Scientist: A tryptophan stands out in this site on magnesium-protoporphyrin O-methyltransferase from Actinomycetes, sitting in a helix beside an arginine.

The target is: MPTWKEITTRNPDHSQNYADRWDRIAAEGNDIYGEARLVDAIAPRHARILDAGCGQGRIGGYLAERGHDVVGVDLDPLLIDIARHRYPEASWKVADLAERIDVEPGFQVGVCAGNVLTFLAPAERPLALKHLYEVMAPGSRLLVGFGAGRGYPFPAFLEHAEAAGFEVSQQFSSWDLEPMKPNAGFLVAELRK

The starting minibinder is: MTFDEIAELAFYRWAEVNGVDPKDHSVEDFAENLRGYGYIQVEFFFFDNGIDDLWELLKEHVR

Colleague: Every structure and binding effect we discuss is computed, and none is measured.

Scientist: The first trial is N to R at position 49, in binder helix 3, where the asparagine rests against the target's M1. What happens?

Colleague: The mutation is expected to hurt. No reliable pose emerges, but the target's R150 is nearby and may repel another positive charge.

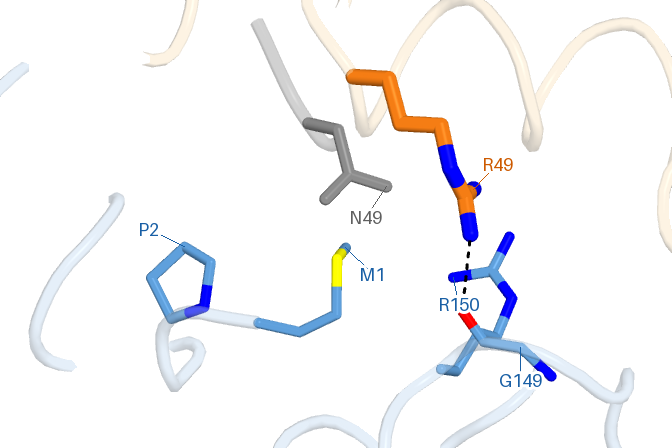
N to R at position 49 near target M1 and R150, with the old side chain gray, the new one orange and target residues blue. Dashes in these pictures mark polar contacts in a single prediction; the text follows the consensus of the predictions, so the two can differ.

Scientist: In the same helix, E43 lies against the target's R21 and forms salt bridges with it and R24. What about E to D at position 43?

Colleague: It is predicted to be harmless, with no gain, so E43 stays. Aspartate keeps the bridge to R21, which suggests a shorter acid suffices.

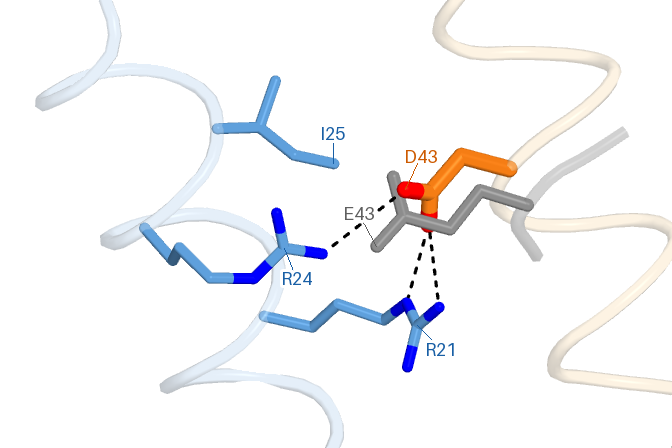
E to D at position 43, with target R21, R24 and I25.

Scientist: And E to Q at position 32, in helix 2, where the glutamate only grazes the target's N183?

Colleague: Predicted affinity is about the same. Glutamine grazes N183 too, so the charge probably matters little here.

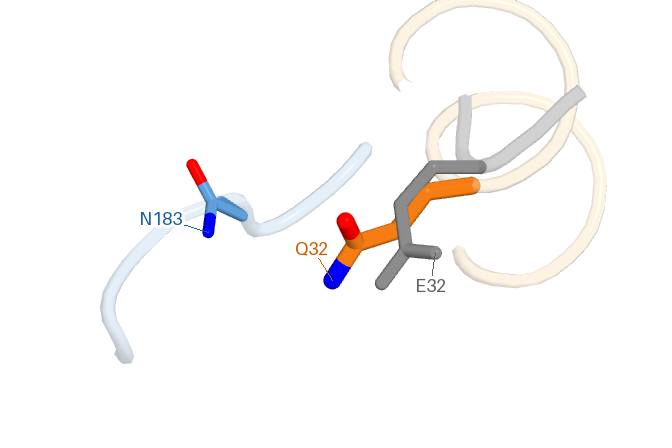
E to Q at position 32, beside target N183.

Scientist: Back in helix 3, I40 nestles against the target's W22 and I25. How does I to E at position 40 fare?

Colleague: That variant is predicted to bind more weakly. Its placement is uncertain, but a charge probably suits those greasy side chains poorly.

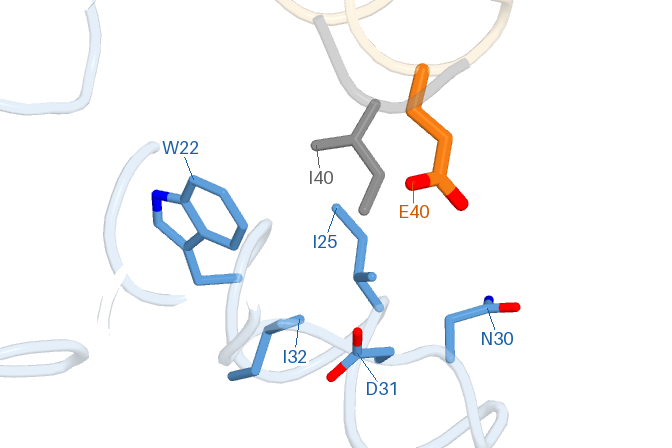
I to E at position 40, with target W22, I25 and I32.

Scientist: Next is F to H at position 47, also in helix 3. The phenylalanine lies along the target's helical H14, N17, Y18 and R21.

Colleague: Predicted affinity is far lower. There is no trustworthy pose, though a smaller, polar ring may cover that surface badly.

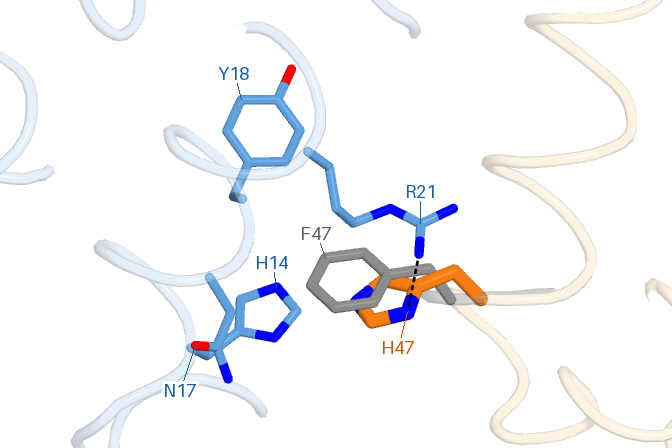
F to H at position 47, facing target H14, N17, Y18 and R21.

Scientist: What about E to F at position 43, replacing the acid paired with the target's R21 and R24?

Colleague: It is predicted to be harmful, and the new contacts are unclear. Since aspartate is tolerated, losing the negative charge is a likely cause.

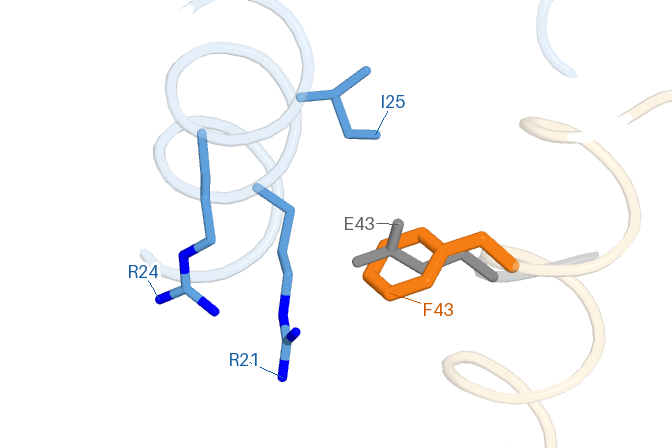
E to F at position 43, near target R21, R24 and I25.

Scientist: Its neighbour F44 touches the target's Y18, R21, W22 and I25. What does F to Q at position 44 do?

Colleague: It is expected to hurt, so the start remains the best design so far. The pose is unresolved, but an amide plausibly fits poorly against the aromatic rings.

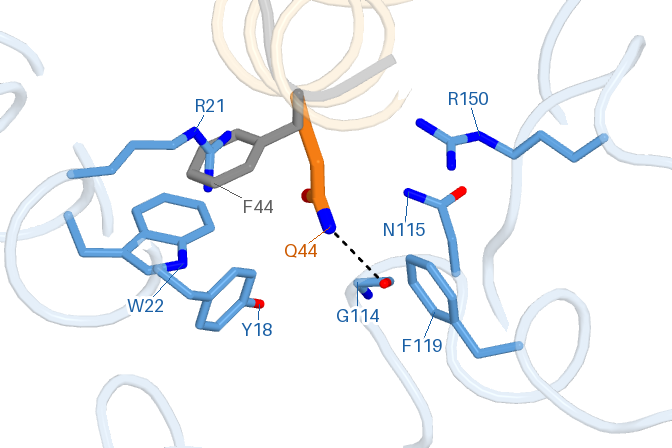
F to Q at position 44, with target Y18, R21 and W22.

Scientist: Now Y to M at position 37, in a binder loop. The tyrosine touches the target's G147 and G185 and hydrogen-bonds to its backbone at A148.

Colleague: This is predicted to bind more tightly and becomes the best design so far. Methionine keeps only the G185 contact, so the contacts don't explain the gain.

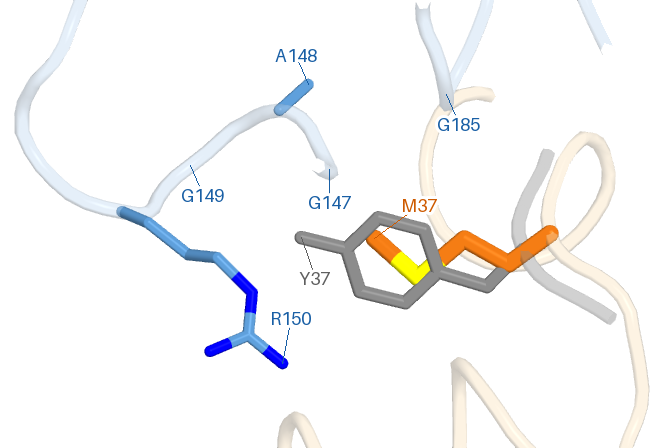
Y to M at position 37, with target G147, A148 and G185.

Scientist: In helix 3, D48 touches the target's M1 and F119 and forms a salt bridge with R150. What follows from D to P at position 48?

Colleague: It is predicted to be very harmful, with no dependable pose. Proline removes the charge and lacks a backbone amide hydrogen, so it may also distort the helix.

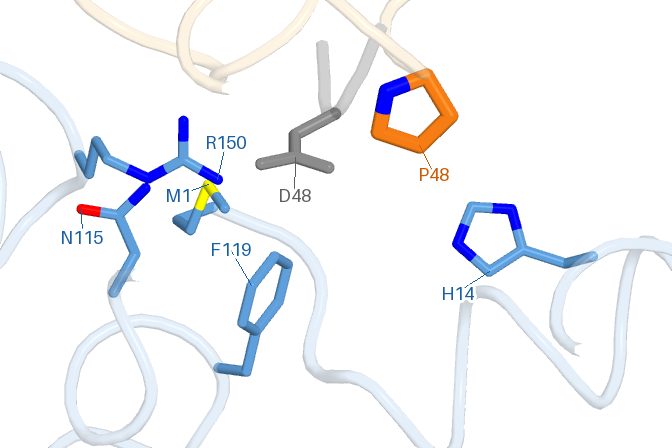
D to P at position 48, near target M1, F119 and R150.

Scientist: And M to K at position 37, where methionine leans on the target's G185?

Colleague: Predicted affinity hardly moves, and M37 stays. Lysine touches G185 and hydrogen-bonds to the target backbone there and at A148. Elsewhere, binder E32 settles against target N183, and binder R63 hydrogen-bonds to target N30. The cost of shedding water may offset these additions.

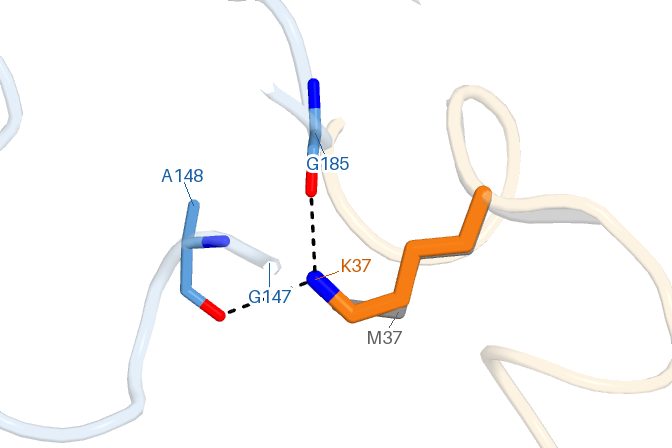
M to K at position 37, with target G147, A148 and G185.

Scientist: How about F to S at position 47, replacing the ring that spans the target's H14, N17, Y18 and R21?

Colleague: Weaker binding is predicted. Serine hydrogen-bonds to R21 but loses the broad packing. Together with histidine, this suggests the spot needs a large nonpolar surface.

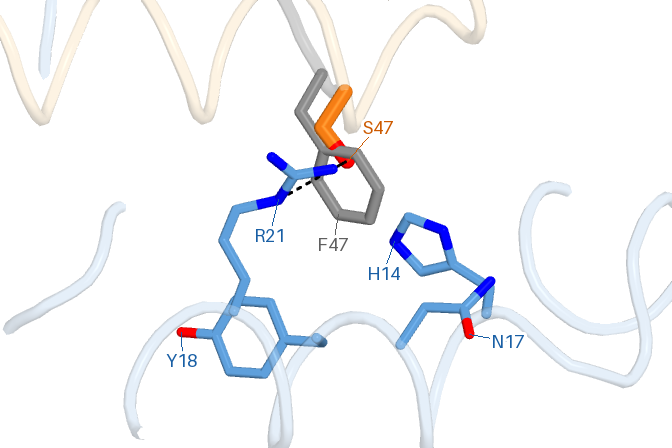
F to S at position 47, facing target H14, N17, Y18 and R21.

Scientist: Then D to E at position 48, where aspartate meets the target's M1, F119 and R150?

Colleague: Predicted affinity is lower. The geometry is uncertain, but the charge is unchanged, so aspartate's shorter reach probably matters.

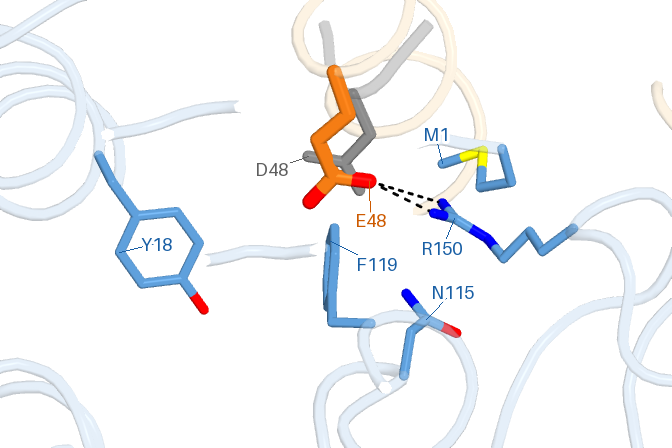
D to E at position 48, with target M1, F119 and R150.

Scientist: Returning to the methionine against the target's G185, what does M to N at position 37 give?

Colleague: It is expected neither to help nor to hurt, so methionine remains. Asparagine hydrogen-bonds to the G185 backbone. With methionine, lysine and asparagine comparable, being rid of tyrosine's bulky ring may be what counts.

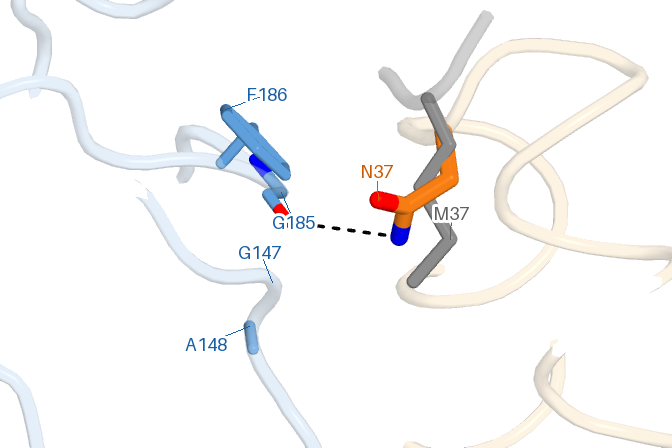
M to N at position 37, near target A148, G185 and F186.

Scientist: Next is F to H at position 44, changing the ring among the target's Y18, R21, W22 and I25.

Colleague: That is expected to hurt badly. No pose is convincing, but as with glutamine, polarity may be the trouble.

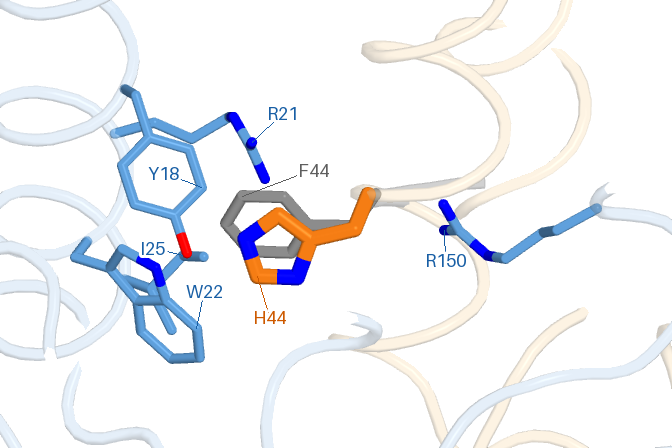
F to H at position 44, with target Y18, R21, W22 and I25.

Scientist: And F to M at position 44, starting from those same contacts?

Colleague: Predicted affinity is far higher, and M44 joins M37 in the best design so far. M44 sits against the target's Y18 and W22, while binder I40 gains contact with target I32. A flexible, nonpolar chain may fit better than a rigid ring, without the polarity of glutamine or histidine.

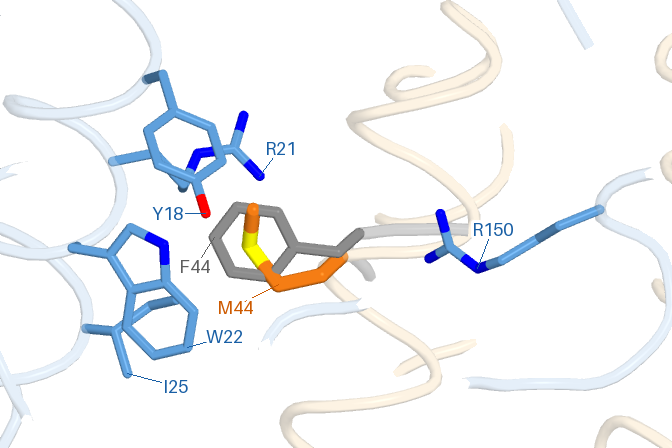
F to M at position 44, with target Y18, R21, W22 and I25.

Scientist: In helix 4, D52 forms a salt bridge with the target's R21. What about D to Q at position 52?

Colleague: The mutation is predicted to be harmful, so D52 stays. Glutamine only brushes R21, pointing to the lost charge pair as the likely cost.

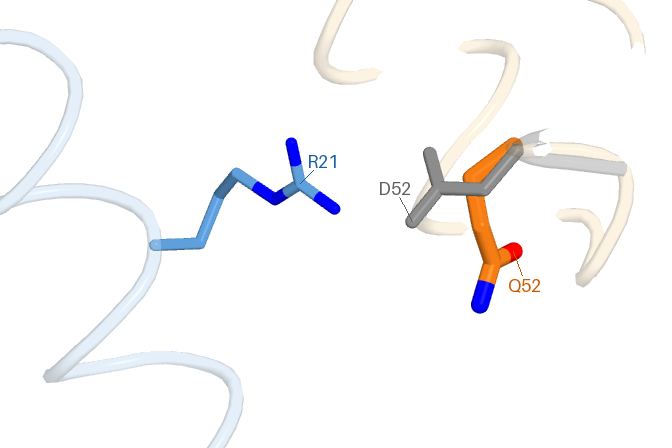
D to Q at position 52, beside target R21.

Scientist: What about N to F at position 49, replacing the asparagine against the target's M1?

Colleague: It is predicted to be helpful and is kept. Phenylalanine lies against the target's M1 and R150, plausibly offering packing without the repulsion arginine might bring. Elsewhere, binder W14 and N18 lose hydrogen bonds to the target backbone at G149 and M1 respectively, and binder N33 loses contact with target G185.

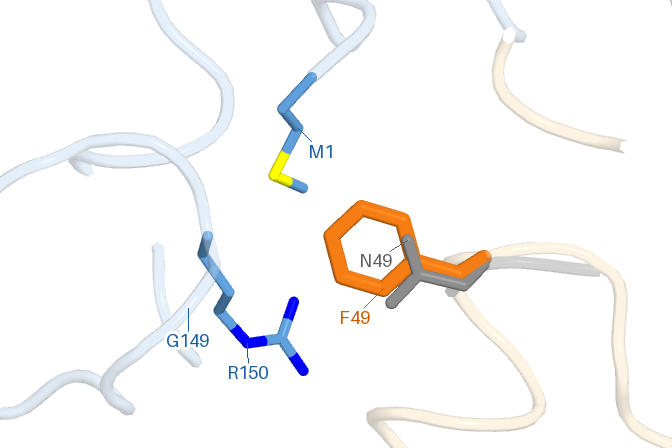
N to F at position 49, with target M1, G149 and R150.

Scientist: Which design is best overall?

Colleague: The one carrying M37, M44 and F49. It is predicted to bind far more tightly than the start, and its interface is modelled with confidence.

Its sequence is: MTFDEIAELAFYRWAEVNGVDPKDHSVEDFAENLRGMGYIQVEMFFFDFGIDDLWELLKEHVR

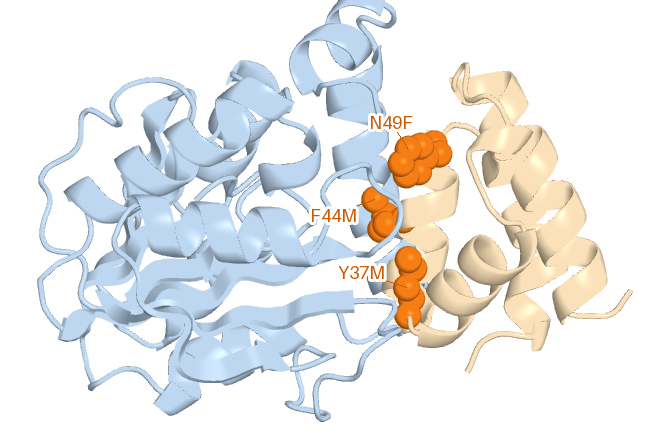
The final complex, with the target pale blue, the binder pale orange and side chains that differ from the start as orange spheres.

Scientist: So what does this target want from a binder?

Colleague: The predictions favor an interface carried by helix 3, with nonpolar side chains of the right shape. These are I40 against the target's W22 and I25, flexible M44 against its Y18 and W22, F47 along its helix from H14 to R21, and F49 against its M1 and R150. Binder Q41 and F45 touch target F186 and R150 respectively, but no trial tests them.

They also favor acids facing the target's arginines: aspartate at position 48 for R150, and aspartate at 52 plus either acid at 43 for R21. At position 37, they prefer methionine, lysine or asparagine to tyrosine. They argue against polar replacements at 40, 44 and 47, arginine at 49, proline or glutamate at 48, and removing the negative charge at 43 or 52.